This handout follows a small helical protein, the binder, designed to sit on a DUF3368 domain-containing protein from Chloroflexota, the target. Everything said here about structure or outcome is a prediction model's reading of the interface; nothing has been measured in a laboratory.

Target sequence: MSVVSNAGPLIALGTINQLHLLHVLYESVLIPPTVLIETTRRDNEIARQIKTSTWLQVRAPQDNAEVERLRFWLDAGESEALVLARELGATLLIDERRGRTIAETYNVPITGTVGILIAAKQNGNLETITPLLDEMMRTGVRLSQRLYNTARKIVGESQELG

Starting design, 85 residues: DDDDLIFKKALQRLINKILFFASDDDDMSEEEQLEDLKEIAKKIGKKLKDPKQRQKFRDLIKKLDESEDAEEAIDAVTEFIRKNR

Co-folded model of the target and the binder:
């Protein structure tokens, strides 16, 4: 099973020090060149984590015409990631709504950052996800209250008064 | 075995769908969310080969048809996921 990641989820996972979960869950983890540039442009901790993650493969999509057509709706990283995922028959890791909608039109399977955390718990790689969700919010990774509550219900970590 | 792997992927697809509903605050009405969830459950169920697993999805679809709003439907899917993983 392969996954192609957009920049946002890499940054989110890196911010909570869980980037390694991608390597645990997937046989191959790929990013387009634009995503590599976007996530390593600044000399910061996220860039260091990505650069030292030797299991990340950088690969450009082949269908440049389709990438260019998608640029009408999506940024460069998203367009490259979606086309690459389609070419490889891989899952697309993306949190952005428009990218998710277009990927569904292309019949590209999608997941998001929170989906990675849930999959990791279900696979036995995480005991709980709630502390990681809390850390996402504390460190400024955007996470709606509805998404937080829904994720916890799915994995049986919700607190109910009752 | 192959049937169990297919079923596990089906559950993951349902999970990702309800997570996407939860992350998109403003664009889809509750009625649209409910209809979309029913449609995806039907598509997934048709791809299952094992009759028992197909029946589990038919039972889920029946519960979704009985649901009055998206919150009830999400709860039904969440319970289905918990019981079948």
């Amino acid at each position: 099973m392969s996954v192609v990641s957009n920049a946002g989820p890499l940054i989110a996972l890196g911010t909570i020090n869980q980037l390694h979960l991608l390597h645990v869950l997937y046989e191959s983890v790929l990013i387009p060149p634009t995503v590599l540039i976007e996530t390593t442009r600044r000399d910061n901790e996220i860039a260091r984590q990505i650069k030292t993650s030797t299991w990340l493969q950088v690969r450009a999509p082949q269908d440049n015409a389709e990438v260019e057509r998608l640029r009408f709706w999506l940024d460069a990283g998203e367009s490259e990631a979606l086309v690459l995922a389609r070419e490889l028959g891989a899952t697309l890791l993306i949190d952005e709504r428009r990218g998710r909608t277009i990927a569904e039109t292309y019949n590209v399977p999608i997941t998001g950052t929170v989906g990675i955390l849930i999959a990791a718990k279900q696979n036995g790689n995480l005991e709980t996800i709630t502390p990681l969700l809390d850390e996402m919010m504390r460190t400024g990774v955007r996470l709606s209250q509805r998404l937080y509550n829904t994720a916890r219900k799915i994995v049986g970590e919700s607190q109910e008064l009752g | 075995d192959d049937d169990d792997l297919i079923f596990k992927k089906a559950l993951q697809r349902l999970i990702n769908k309800i997570l996407f509903f939860a992350s998109d605050d403003d664009d889809m009405s509750e009625e649209e969310q409910l209809e979309d969830l029913k449609e995806i459950a039907k598509k997934i169920g048709k791809k299952l080969k094992d009759p028992k697993q197909r029946q589990k999805f038919r039972d889920l679809i029946k519960k979704l048809d009985e649901s009055e709003d998206a919150e009830e439907a999400i709860d039904a899917v969440t319970e289905f996921i918990r019981k079948n993983r």

In its modelled pose, the starting design lays helix 1 along the target. Binder L19 rests among target V114, I118, L147 and A151, with binder I15 and I18 beside it. Binder N16 hydrogen-bonds to target T111, and binder F20 lies against target R100, I110 and T111. Around this greasy strip are charged pairs: binder K17 with target E104, binder D27 with target R97, and, from helix 4, binder D75 with target K153. Each mutant below changes the working design, meaning the best design so far. Try to answer each question before reading on.

What happens with K9Y + K17G + Q33E? In helix 1, binder K9 lies against target M1 and binder K17 forms a salt bridge with target E104. Binder Q33, in helix 2, only grazes target R146.

Prediction: predicted binding is unchanged, and the working design stays as it is. Y9 still lies against target M1, while G17 loses the bridge to E104. E33 forms a salt bridge with target R97, but binder D27 gives up its own. Binder Q12 also gains a hydrogen bond to target Q122. Perhaps the gains and losses of polar contacts roughly cancel; the three substitutions cannot be separated.

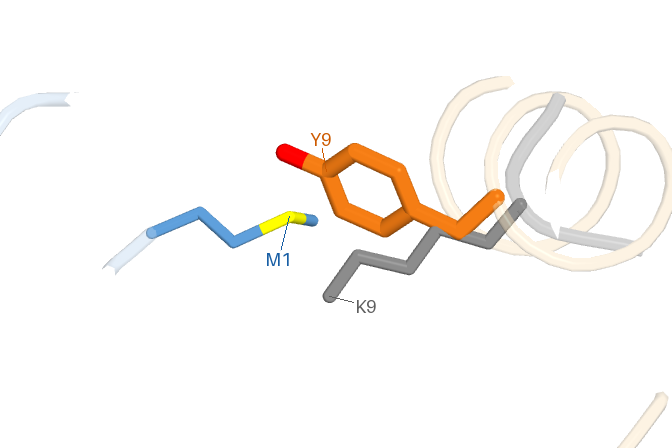
K9Y beside target M1, with the old side chain in gray, the new one in orange and the target residue in blue. Dashes in these pictures mark polar contacts in a single prediction; the text follows the consensus of the predictions, so the two can differ.

Can the end of helix 1 take a small polar side chain, A22S? Binder A22 sits against target R146, L147 and T150, and its backbone hydrogen-bonds to target S144.

Prediction: predicted binding is unchanged, so A22 stays. S22 keeps the backbone bond to S144 and the contacts with R146 and L147, and adds hydrogen bonds to T150 and to the backbone of L147. A likely reading is that serine is small enough to fit where alanine did, with its extra polar contacts bringing no clear net benefit.

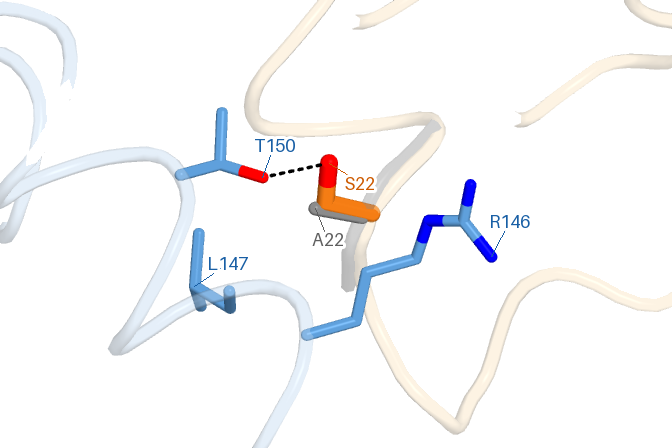
A22S at the end of helix 1, with target R146, L147 and T150.

Does the loop after helix 1 need its negative charge? The substitution is D27Q, and binder D27 forms a salt bridge with target R97.

Prediction: predicted binding is unchanged, and D27 is kept. Q27 is neutral, so the salt bridge goes and only a marginal contact with R97 remains. This suggests that the charge at this position contributes little on its own.

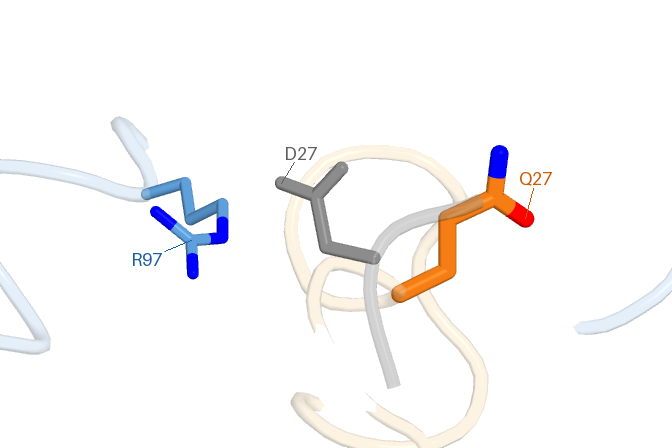
D27Q in the binder loop, near target R97.

What if the middle of helix 1 turns polar, through L19N? Binder L19 is surrounded by target V114, I118, L147 and A151.

Prediction: predicted binding is strongly reduced, and the working design keeps L19. N19 holds on to L147 alone. Asparagine is smaller and polar, so it probably fills this hydrophobic pocket poorly and pays a cost for being buried there.

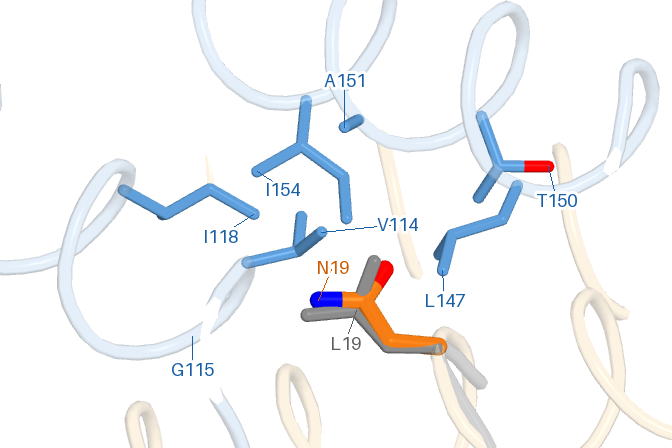
L19N facing target V114, G115, I118, L147, T150, A151 and I154.

Could a greasy side chain replace a charged one near the end of helix 4, as in R82M? Binder R82 makes only light contact with target K153, I154, V155 and G156.

Prediction: predicted binding is unchanged; R82 remains. M82 rests against K153, and elsewhere binder S23 meets target L147 and binder I81 meets target I154. Since arginine had little hold here, losing its charge may simply cost little.

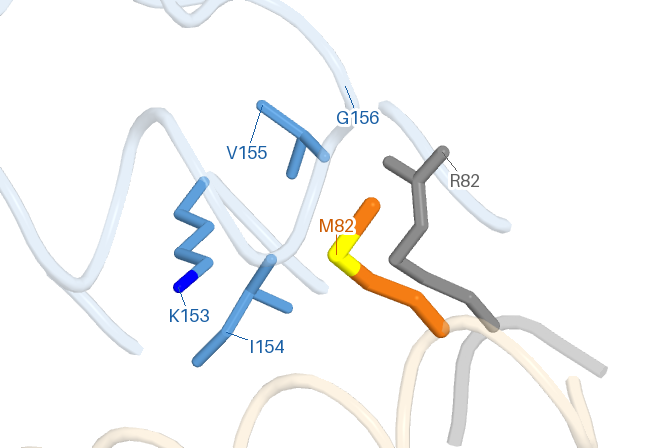
R82M on helix 4, near target K153, I154, V155 and G156.

How does helix 1 respond to Q12L + L19G? Binder Q12 lightly touches target G115, A119 and Q122, while L19 fills the pocket described above.

Prediction: predicted binding is strongly reduced, and both substitutions are dropped. The model no longer places this mutant with confidence, so its new contacts cannot be read. Glycine has no side chain to fill the pocket, which may explain much of the loss, but Q12L came along with it and its share is unknown.

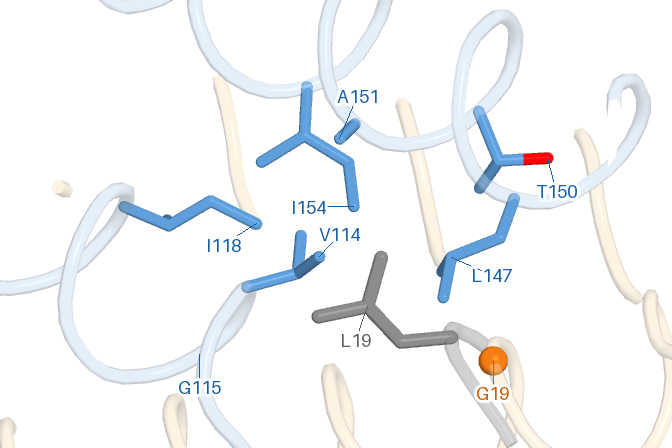
L19G facing target V114, G115, I118, L147, T150, A151 and I154.

What do two conservative changes do together, I18L + S23A? Binder I18 lies against target I154, and binder S23, at the end of helix 1, has slight contact with target R100, S144 and L147.

Prediction: predicted binding is improved, and the working design now carries L18 and A23. L18 reaches both T150 and I154, while A23 still touches S144 and L147 lightly. Elsewhere, binder E71 gains a salt bridge with target R146 and binder R82 a hydrogen bond to the backbone of K153, though D27 loses its bridge to R97. The broader contact of L18 may help, but the pair was tried only together.

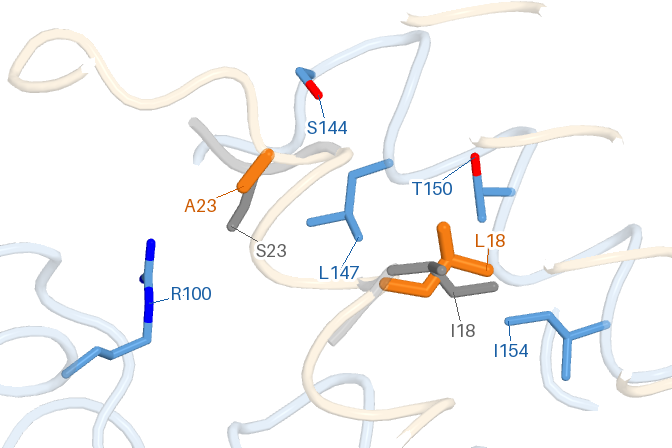
I18L and S23A on helix 1, with target R100, S144, L147, T150 and I154.

Does D27Q act differently in this new setting? Binder D27 now has only a weak contact with target R97.

Prediction: predicted binding is unchanged, and D27 stays. This time Q27 hydrogen-bonds to R97 and lies against it. Gaining a polar contact here seems to matter as little as losing the salt bridge did before, in keeping with a minor role for this position.

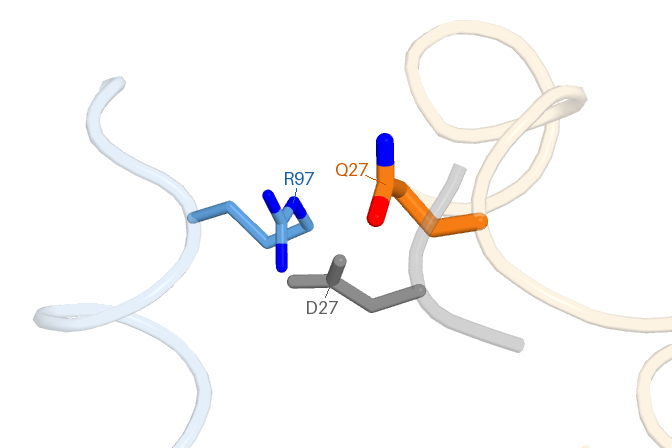
D27Q near target R97, with the old binder laid onto the new pose.

Can a residue away from the target matter, as in K62G? Binder K62, in helix 3, has no steady contact with the target.

Prediction: predicted binding is unchanged, and K62 is retained. G62 touches nothing on the target either. Binder F20 shifts, gaining R97 but losing I110, T111 and G112, and the contacts do not show why. The neutral result fits a position that faces away from the interface.

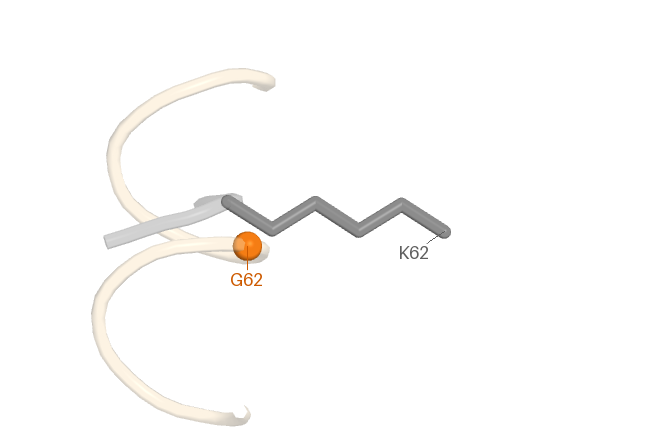
K62G on helix 3, where no target residue is close enough to be drawn.

Is the length of an acidic side chain important in helix 4? The substitution is D75E, and binder D75 forms a salt bridge with target K153.

Prediction: predicted binding is unchanged, so D75 stays. E75 carries the same charge on a longer side chain, yet it only just reaches K153 in the model. The like charge may preserve some general attraction to the lysine even without a clear salt bridge.

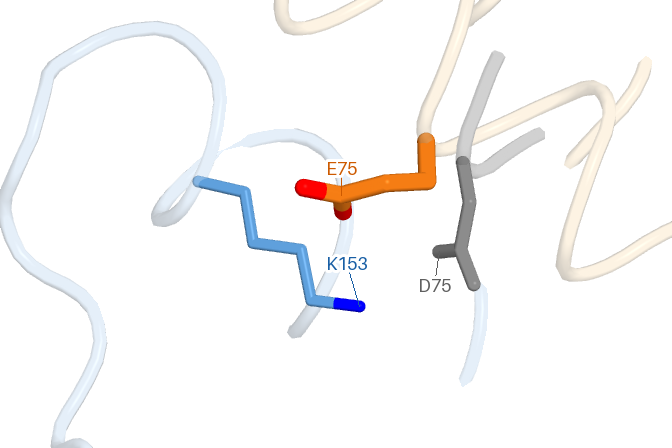
D75E on helix 4, near target K153.

What follows from D1S + E71D + A73G? Binder D1, in the leading loop, and A73, in helix 4, have no steady target contact. Binder E71 forms a salt bridge with target R146.

Prediction: predicted binding is improved, and S1, D71 and G73 join the working design. D71 keeps the bridge to R146; S1 and G73 still touch nothing steadily. Binder Q33 now hydrogen-bonds to R146, and A23 rests against L147. Firmer contact around R146 may contribute, but none of the three substitutions can be credited alone.

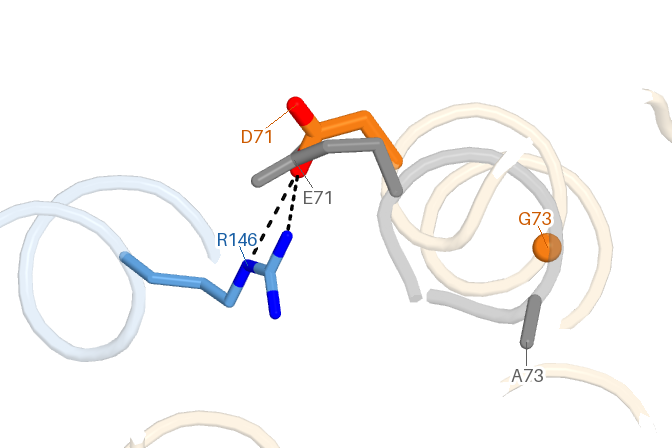
E71D and A73G on helix 4, near target R146.

Can the pocket accept a long charged side chain, in L19R + D26E + R85K? Binder L19 touches target V114, I118, L147, A151 and I154. Binder D26 forms a salt bridge with target R97, and the side chain of binder R85 hydrogen-bonds to the backbone of I154.

Prediction: predicted binding is strongly reduced, and all three substitutions are set aside. The mutant has no reliable pose, so no replacement contacts can be named. Putting a positive charge into a hydrophobic pocket is a plausible main cause, although the other two changes may add to it.

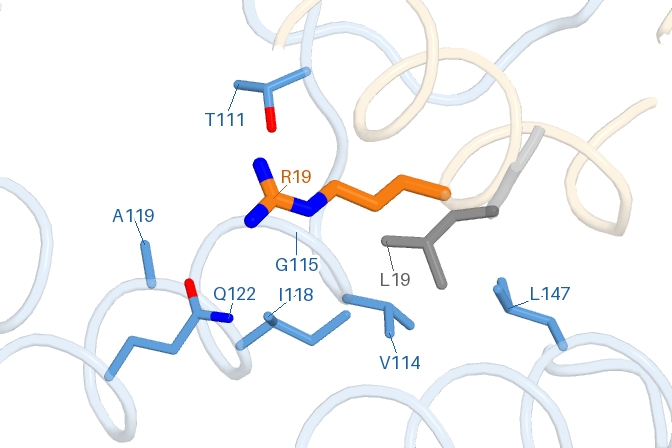
L19R facing target T111, V114, G115, I118, A119, Q122 and L147.

What if only the residue near the binder's tail changes, R85N? Binder R85 hydrogen-bonds through its side chain to the backbone of target I154.

Prediction: predicted binding is reduced, and R85 is kept. N85 still makes that bond and adds contact with target Q122, so the contacts at this position do not explain the drop. Elsewhere, D71 loses its salt bridge with R146, binder I74 loses its contact with R146, and A23 loses L147; these losses may be part of the answer.

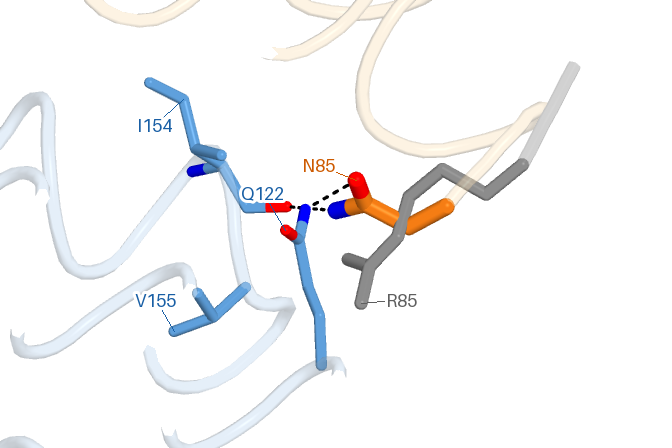
R85N near target Q122, I154 and V155.

Would helix 4 do better with a purely hydrophobic side chain, T78V? Binder T78 lies against target K153 and I154.

Prediction: predicted binding is improved, and V78 enters the working design. V78 touches the same two residues, and binder R82 gains a hydrogen bond to the backbone of I154. Valine is about the size of threonine but lacks its hydroxyl, so it probably suits the greasy side of I154 better.

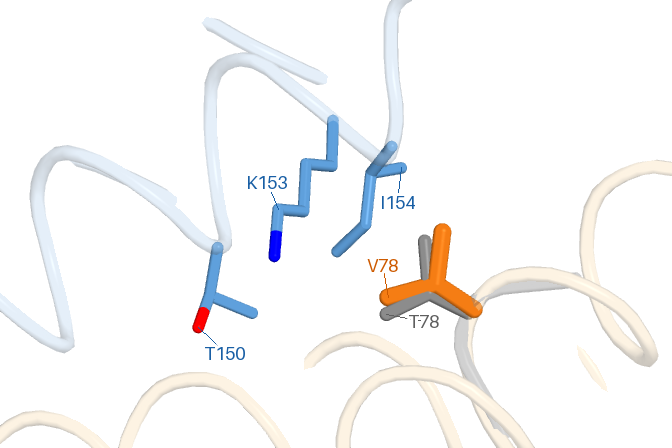
T78V on helix 4, with target T150, K153 and I154.

What does K17E + Q33K + I74V do to the rim? Binder K17 bridges to target E104, Q33 hydrogen-bonds to target R146, and I74 lies against R146 and T150.

Prediction: predicted binding is reduced, and the working design is left as it was. E17 now sits near E104 and K33 near R146, each facing its own charge, while the smaller V74 keeps only T150. Binder R85 regains a hydrogen bond to the backbone of I154. Repulsion between like charges is a likely contributor, though the three effects cannot be separated.

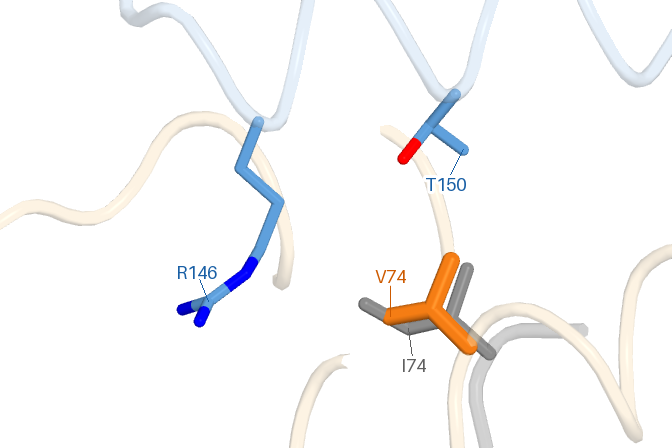
I74V on helix 4, near target R146 and T150.

The best design overall is therefore the one carrying D1S + I18L + S23A + E71D + A73G + T78V, and its predicted binding is strongly improved over the starting design.

Final design: SDDDLIFKKALQRLINKLLFFAADDDDMSEEEQLEDLKEIAKKIGKKLKDPKQRQKFRDLIKKLDESEDADEGIDAVVEFIRKNR

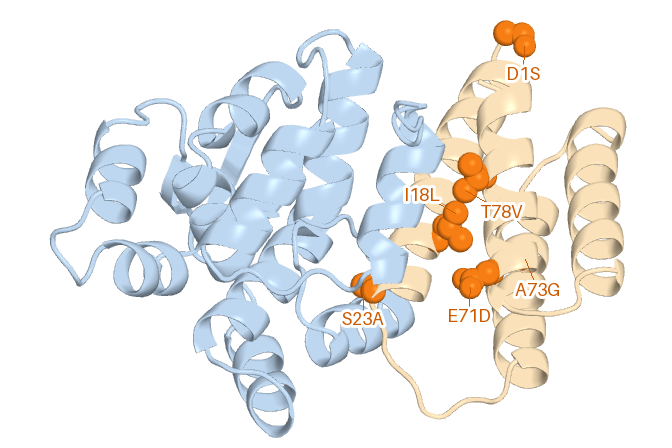
The whole final complex, with the target in pale blue, the binder in pale orange and the side chains that differ from the start as orange spheres.

What does this target want from a binder? Above all, the predictions favor a large hydrophobic side chain at binder position 19, filling the pocket formed by target V114, I118, L147, A151 and I154. Asparagine there fails on its own, and glycine and arginine fail in company. Beside it, hydrophobic side chains suit positions 18 and 78, near T150 and I154. Valine at 78 is supported by itself; leucine at 18 was tested only with S23A.

Around the rim, charge should complement the target. Acidic residues at 24, 26, 71 and 75 face R97, R100, R146 and K153, and a basic residue at 17 faces E104. These bridges are not all essential: D27Q and D75E change nothing, and losing K17 is tolerated in one combination. Like charges at 17 and 33 are best avoided, with the caution that they were tried together. Position 22 accepts alanine or serine, and arginine is favored over asparagine at 85, for reasons the contacts leave open. The predictions favor settling the hydrophobic center first, then tuning the charged edge.